A binder for this nuclear transport factor 2 family protein from Streptomyces has to cover a chemically mixed surface. Nonpolar side chains on the target's strands lie among loops that carry prolines, charges and exposed backbone groups. The problem is to bury the greasy parts without leaving the polar ones short of partners. The starting design, a 70-residue minibinder, meets this surface mainly with its second and third helices and its C-terminal residue. All structures and outcomes here reflect a model's predictions rather than laboratory measurements.

Target sequence: MTPRPASVTDNLALTRLLTEIAWRIDHGDASGVWELFTEDGEMCLDGKVLRGREAIRLWGAERPAMRSLHVHTNQRFTLTGDNTAEGACVLTVYLDMPGSADGAVPFAVGEETGHYVRTGDGWRFASRTTRVLFGGPKDSTEQRS

Starting binder sequence: GEEEKRREIRRLVSELEELLEKRDGTKEMNTRIANLYLIIFRMYKELGEPDEEIARRLAPIDEEIKDMFL

Folding the sequences together gives this model.
């Protein structure tokens, strides 16, 4: 099949998948994030690869207790087959930093890309890949040269 | 003064490196690691340390923990 932009319906469903993963991470259900992936799904978090549902489940269960907000914006989705899609968006992460009272300043801003599979239970991540572009514990100024 | 703060930062970095060595994968330990990291990051910012230099000093630690924040 020739790749084409997602229909309005598929765009909304894929957007809902993005909002669901962010919600689970930020509201105490990171240990349930694995349910949003296919059996062999992968997360690649700024180069660190988590392969398969069990690795993703452990990542979620072991995630530090911290107050965060993950915001996905400017998402674009392309159907690559009848039941497959790929996409990209901006990921903005806010963290509650010790001693910070200066208002909401992003901790990190990056790009998230993904491959998605439509299943009988809706769309799932086949992959979720994030790459930090600005901010975070390491300032990636070398990458912006 | 500033020299005293830099000594304290180095002590905290050493403590963080010890926590990473003893890492058992539990949420409790990962919470301690994340909190200590963010304290160190803030202390560097309070000193006016350039972001590029903070990244250089923390690069090995950043590789170990960056997934925690994403």
């Amino acid at each position: 099949m020739t790749p084409r932009p997602a229909s309005v319906t598929d765009n909304l469903a894929l957007t809902r998948l993005l909002t669901e993963i962010a919600w689970r991470i930020d509201h105490g259900d990171a240990s349930g994030v694995w349910e949003l992936f296919t059996e062999d799904g992968e997360m690649c978090l700024d180069g660190k690869v988590l392969r398969g549902r069990e690795a993703i489940r452990l990542w979620g269960a072991e995630r530090p207790a911290m107050r965060s907000l993950h915001v996905h914006t400017n998402q674009r989705f392309t159907l690559t087959g009848d039941n497959t899609a790929e996409g990209a968006c901006v990921l903005t992460v806010y963290l509650d930093m010790p001693g910070s009272a200066d208002g909401a300043v992003p901790f990190a801003v990056g790009e998230e890309t993904g491959h998605y599979v439509r299943t009988g239970d809706g769309w799932r991540f086949a992959s979720r890949t994030t790459r930090v572009l600005f901010g975070g514990p390491k300032d990636s100024t070398e990458q912006r040269s | 003064g500033e020299e005293e703060k830099r000594r304290e930062i180095r002590r905290l970095v050493s403590e963080l490196e010890e926590l990473l060595e003893k890492r058992d994968g539990t949420k409790e330990m990962n919470t301690r690691i994340a909190n200590l990291y963010l304290i160190i990051f803030r202390m560097y910012k309070e000193l006016g340390e350039p972001d590029e230099e903070i990244a250089r000093r923390l690069a090995p630690i950043d590789e170990e923990i960056k997934d925690m924040f994403l």

Each design is made from, and compared with, the best one so far, called the parent. Edits always refer to the binder.

With A55R+K66I, both in helix 3, the binder is expected to be stronger, and this design becomes the parent. A55 rested against target K138, whereas the longer arginine lies along target G135 to P137 and hydrogen-bonds to the backbone of target F107 and G135. I66 keeps the lysine's contact with target D46 but gives up its hydrogen bond. Either edit could account for the gain.

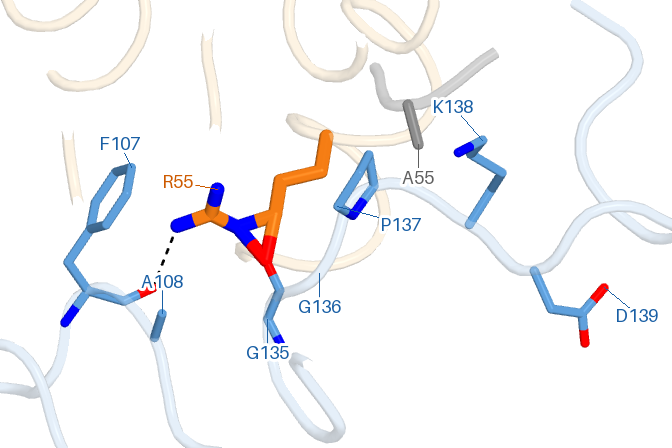
A55R beside target F107 and G135 to D139, with the old side chain gray, the new one orange and target residues blue. Only one of the repeated predictions is pictured each time, with dashes for its possible hydrogen bonds; only those that persist from model to model count as bonds in the text.

R55A+A59G+P60A leaves predicted binding about the same, so the parent stays. The arginine's hydrogen bonds vanish, A55 and G59 only graze target T141, and position 60 remains out of contact. R55 therefore seems dispensable, unless the other helix 3 edits offset its loss.

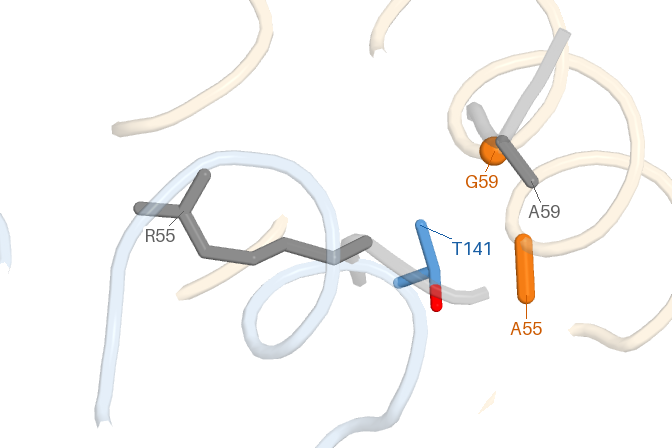
R55A and A59G near target T141, with the old binder laid onto the new pose.

E63R+M68W is predicted to boost binding and is carried forward. Binder E63 hardly reached the target, but the arginine lies against target P137 and D139. W68, like the methionine, contacts target P64 and makes a backbone hydrogen bond to target R63. Its broad ring may cover the proline better, though the two edits cannot be separated.

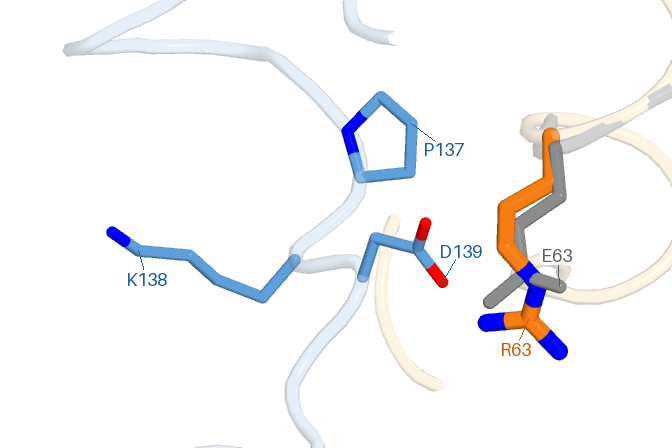
E63R beside target P137, K138 and D139.

Predicted affinity is lower for T31L+F69I. In helix 2, leucine lacks the hydroxyl with which T31 bonded to the backbone of target A65. I69 still touches target M66, L95 and F107, but may fill the space less well than a flat ring. The binder also shifts, and its A34 and Y37 lose contacts.

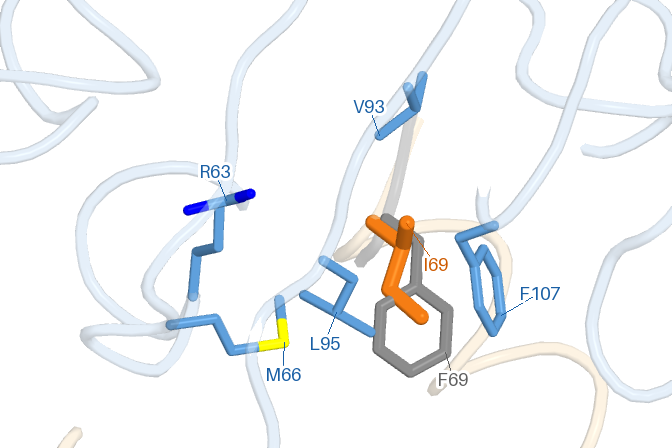
F69I among target M66, V93, L95 and F107.

D62E+D67H+L70Y is expected to hurt. Binder D67 formed a salt bridge with target K48 and a side-chain hydrogen bond with target W59, and histidine, usually neutral, keeps neither. E62 adds contact with target F107, while the terminal Y70 spreads to target D46 and A108. The lost polar pairings are a plausible cause, despite the wider coverage.

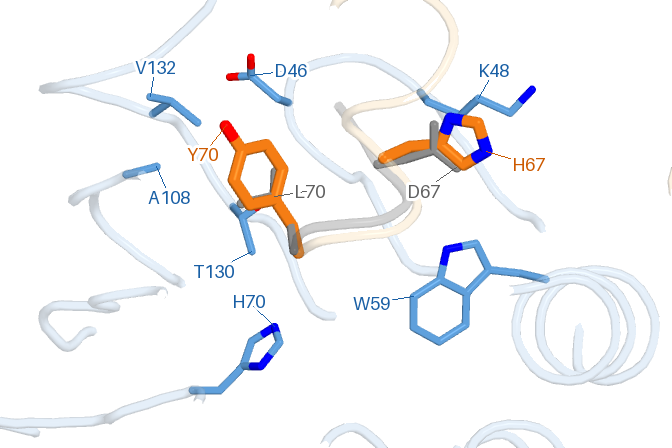
L70Y and D67H with target D46, K48, W59, A108 and V132.

L38F+F69H gives a design expected to be a weaker binder. In helix 2, L38 touched only target M97, and phenylalanine extends to target M66, L95, P98 and F107. H69, however, loses target M66 and sets a polar ring against target L95 and F107, and the binder shifts. Burying that polarity may cost more than F38 returns.

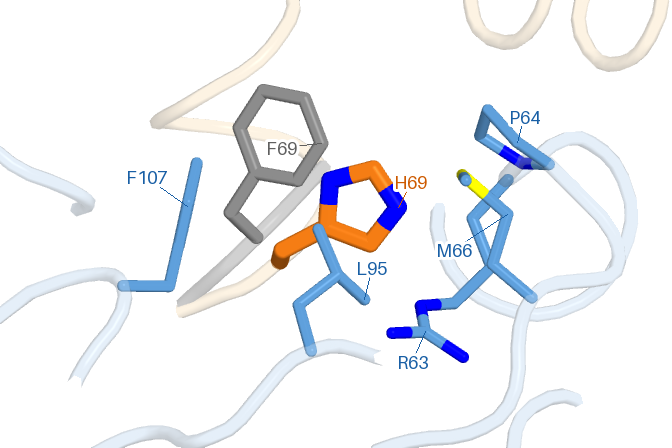
F69H among target P64, M66, L95 and F107.

For A34V+G48A+R63E, predicted binding is stronger, and this design is the new parent. V34 in helix 2 keeps the alanine's contact with target P64 and adds M66, a good nonpolar match for its extra methyl groups. The restored E63 trades target P137 and D139 for a salt bridge with target K138, while loop position 48 stays out of contact. The binder settles differently, so credit is hard to assign. Position 63 has now changed in both directions within improved designs, which argues against a fixed charge preference there.

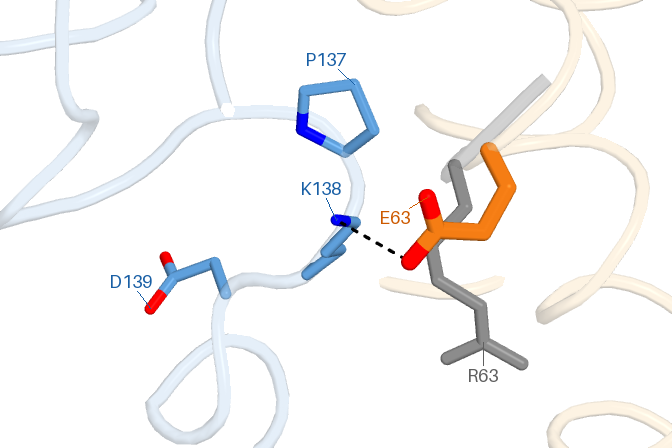
R63E beside target P137, K138 and D139.

G25D+L70I makes little difference to predicted affinity, and the parent is kept. The loop glycine scarcely touched target E62, and aspartate brings a like charge close to it. I70 retains target L45 and V132 and adds D46 and L91, but loses the backbone hydrogen bond to target H70. Small gains and losses may cancel.

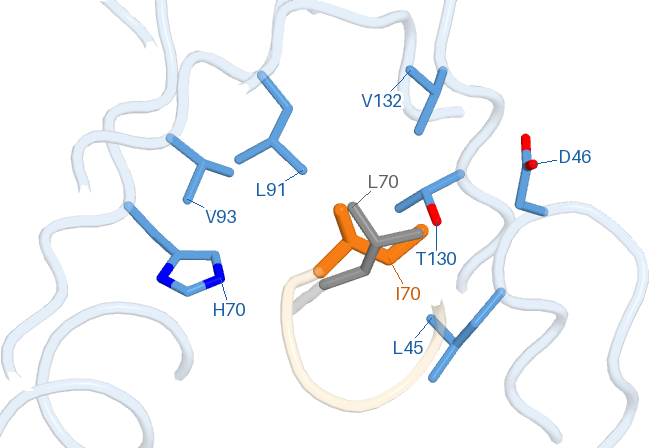
L70I among target L45, D46, H70, L91 and V132.

Predicted binding is essentially unchanged by K45R+L70Y. In helix 2, K45 paired with target D139, whereas the arginine sits near the like charge of target R144. Y70 keeps target L45 and V132 and reaches D46, V93 and A108, though its bond to target H70 goes. Tyrosine thus looks tolerable here, pointing suspicion for the earlier decline toward D62E or D67H.

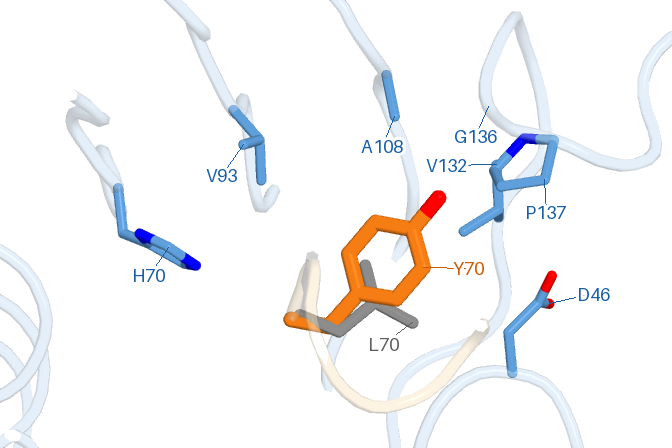
L70Y among target D46, H70, V93, A108 and V132.

K27R+E49Q+R55I is expected neither to help nor to hurt. K27 in helix 2 lay against target E62, P64 and A65. Arginine leaves A65 but gains a salt bridge to target D29 and hydrogen bonds to the backbone of target D29, G60, A61 and R63. I55 exchanges the parent's salt bridge with target E142 for contact with target T141, and position 49 remains unengaged. Exposed polar bonds compete with water, which may explain the small net effect.

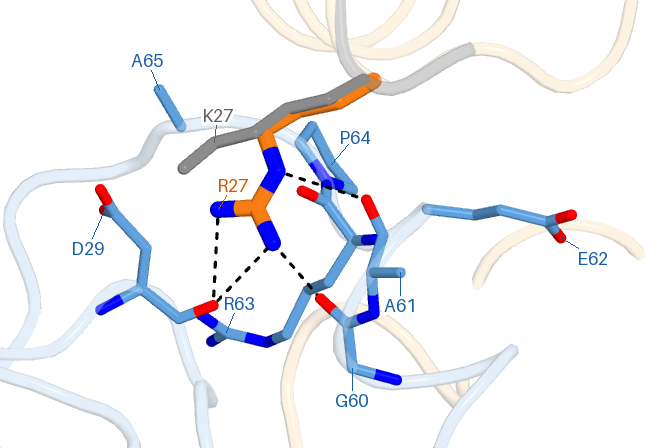
K27R beside target D29 and G60 to A65.

Y44W+E64D also yields a design expected to bind about as well as the parent. Y44 in helix 2 had no lasting contact, and tryptophan merely brushes target Q143. Binder position 64 bonds to target K48 through its own backbone, which the shorter acid preserves. The salt bridge from binder E63 is lost without evident cost.

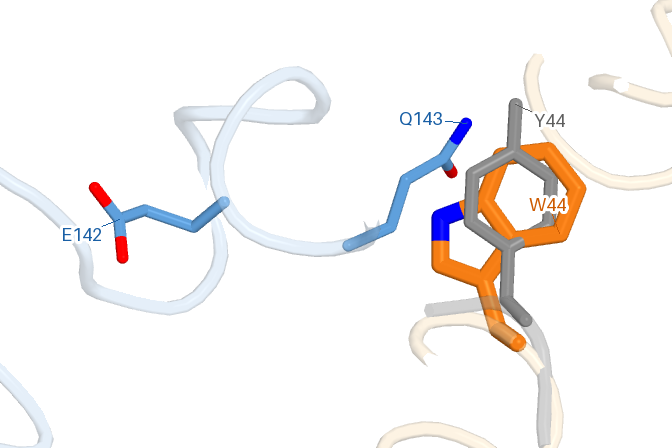
Y44W near target E142 and Q143.

With I66V+L70V, predicted affinity holds steady. V66 keeps target D46, K48 and P137 and adds K138. V70 still meets target L45 and V132 and picks up T130, retaining the backbone bond to target R128 but not to H70. Both sites apparently accept a smaller nonpolar side chain.

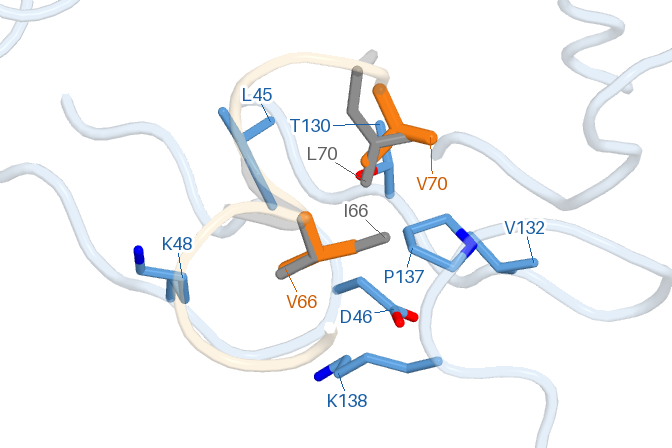
L70V and I66V with target L45, D46, K48, T130, V132 and P137.

G25K+D62M+L70N is predicted to diminish binding. K25 finds no stable partner, and M62 touches target P137 and K138 as the aspartate did. N70 turns toward target M43 and W59, abandoning target V132 and the bond to R128. A polar amide probably suits this site less than leucine, although removing the acid at position 62 could contribute.

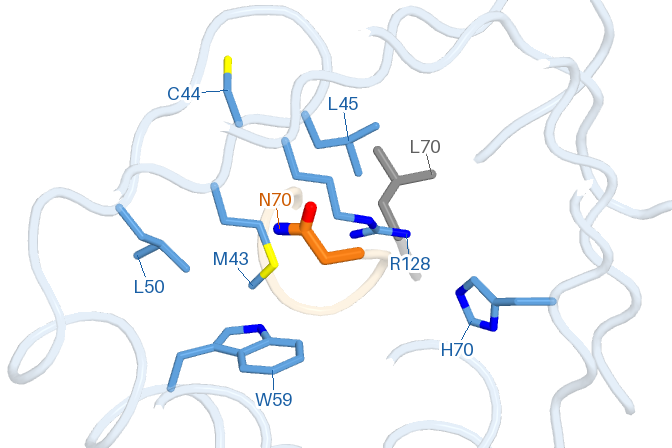
L70N among target M43, L45, W59, H70 and R128.

Predicted binding is weaker with K27R+N30K+F69L. R27 again leaves target A65, and K30 swaps the asparagine's hydrogen bond to the backbone of target E62 for a salt bridge with that residue. L69 holds target L95 and F107 but loses M66, P137 and the backbone bond to target H70. Since K27R appeared in a neutral design, the other edits are likelier causes, and F69L fits the pattern of earlier replacements of this ring.

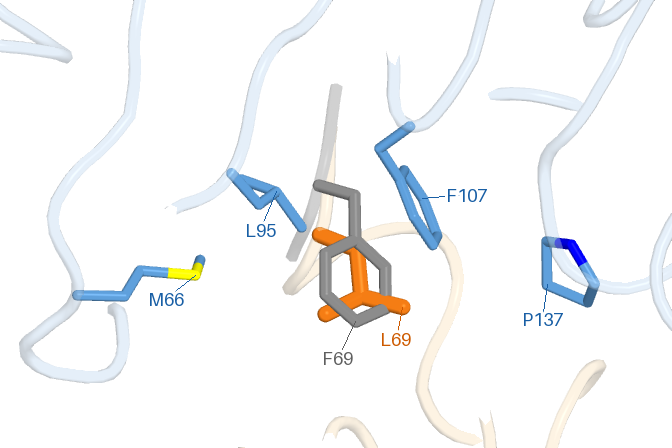
F69L among target M66, L95, F107 and P137.

D62N+I66P is expected to produce a much weaker binder. N62 keeps the aspartate's contacts, but proline loses all those that I66 made with target D46, K48 and P137. Proline has no amide hydrogen to support a helix, so it may distort the end of helix 3. Consistent with that, binder E64 loses its backbone bond to target K48, and binder D67 packs less against target W59.

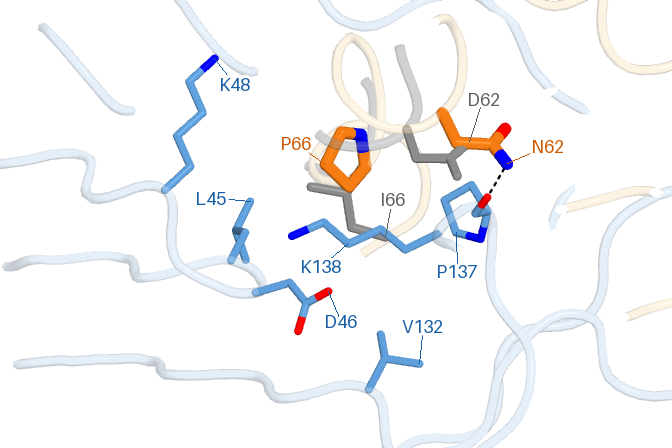
I66P and D62N with target D46, K48, P137 and K138.

For F41D+E64S+D67Y, predicted affinity is lower. F41 in helix 2 covered target M97, F107, G136 and P137, whereas the small, charged aspartate only skims F107. Position 64 loses its backbone bond to target K48. Y67 keeps the old packing, but not the salt bridge to target K48 or the side-chain bond to target W59. Any of these losses could explain the decline.

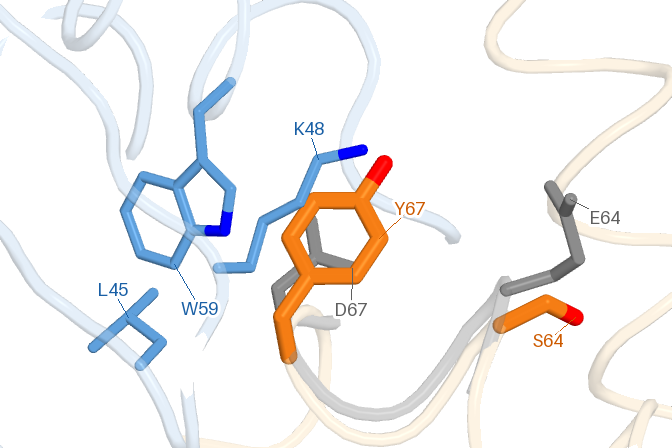
D67Y and E64S beside target L45, K48 and W59.

The best design overall is the parent established by A34V+G48A+R63E, which differs from the start by A34V+G48A+A55R+K66I+M68W. Its predicted binding is far stronger than the starting design's, and its interface is modelled with confidence.

Final binder sequence: GEEEKRREIRRLVSELEELLEKRDGTKEMNTRIVNLYLIIFRMYKELAEPDEEIRRRLAPIDEEIIDWFL

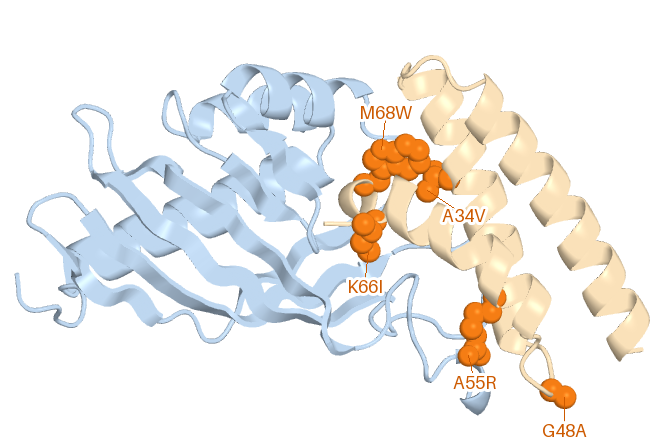
The final complex, with the target pale blue, the binder pale orange and side chains that differ from the start as orange spheres.

The predictions favor a binder anchored by the end of helix 3, although every design combines edits and each preference is an inference. Position 69 appears to need phenylalanine against target M66, L95 and F107, since isoleucine, histidine and leucine all occur in designs predicted to be weaker. Aspartate is favored at 67, where it pairs with target K48 and W59. Position 66 suits isoleucine or valine, and tryptophan at 68 accompanies a predicted gain. Position 70 accepts leucine, isoleucine, valine or tyrosine against target L45 and V132. D62 is worth keeping because every replacement comes with a predicted loss, though its contacts do not explain why.

On helix 2, the predictions favor nonpolar V34, L38 and F41 over target P64, M66, L95, M97 and F107, with N30 and T31 hydrogen-bonding to the target's backbone. Positions 27, 45, 55 and 63 seem more forgiving, and extra polar bonds at the rim bring no clear predicted benefit. The changes to avoid are proline at 66, polar side chains at 41 or 69, asparagine at 70, and loss of the carboxylate at 67.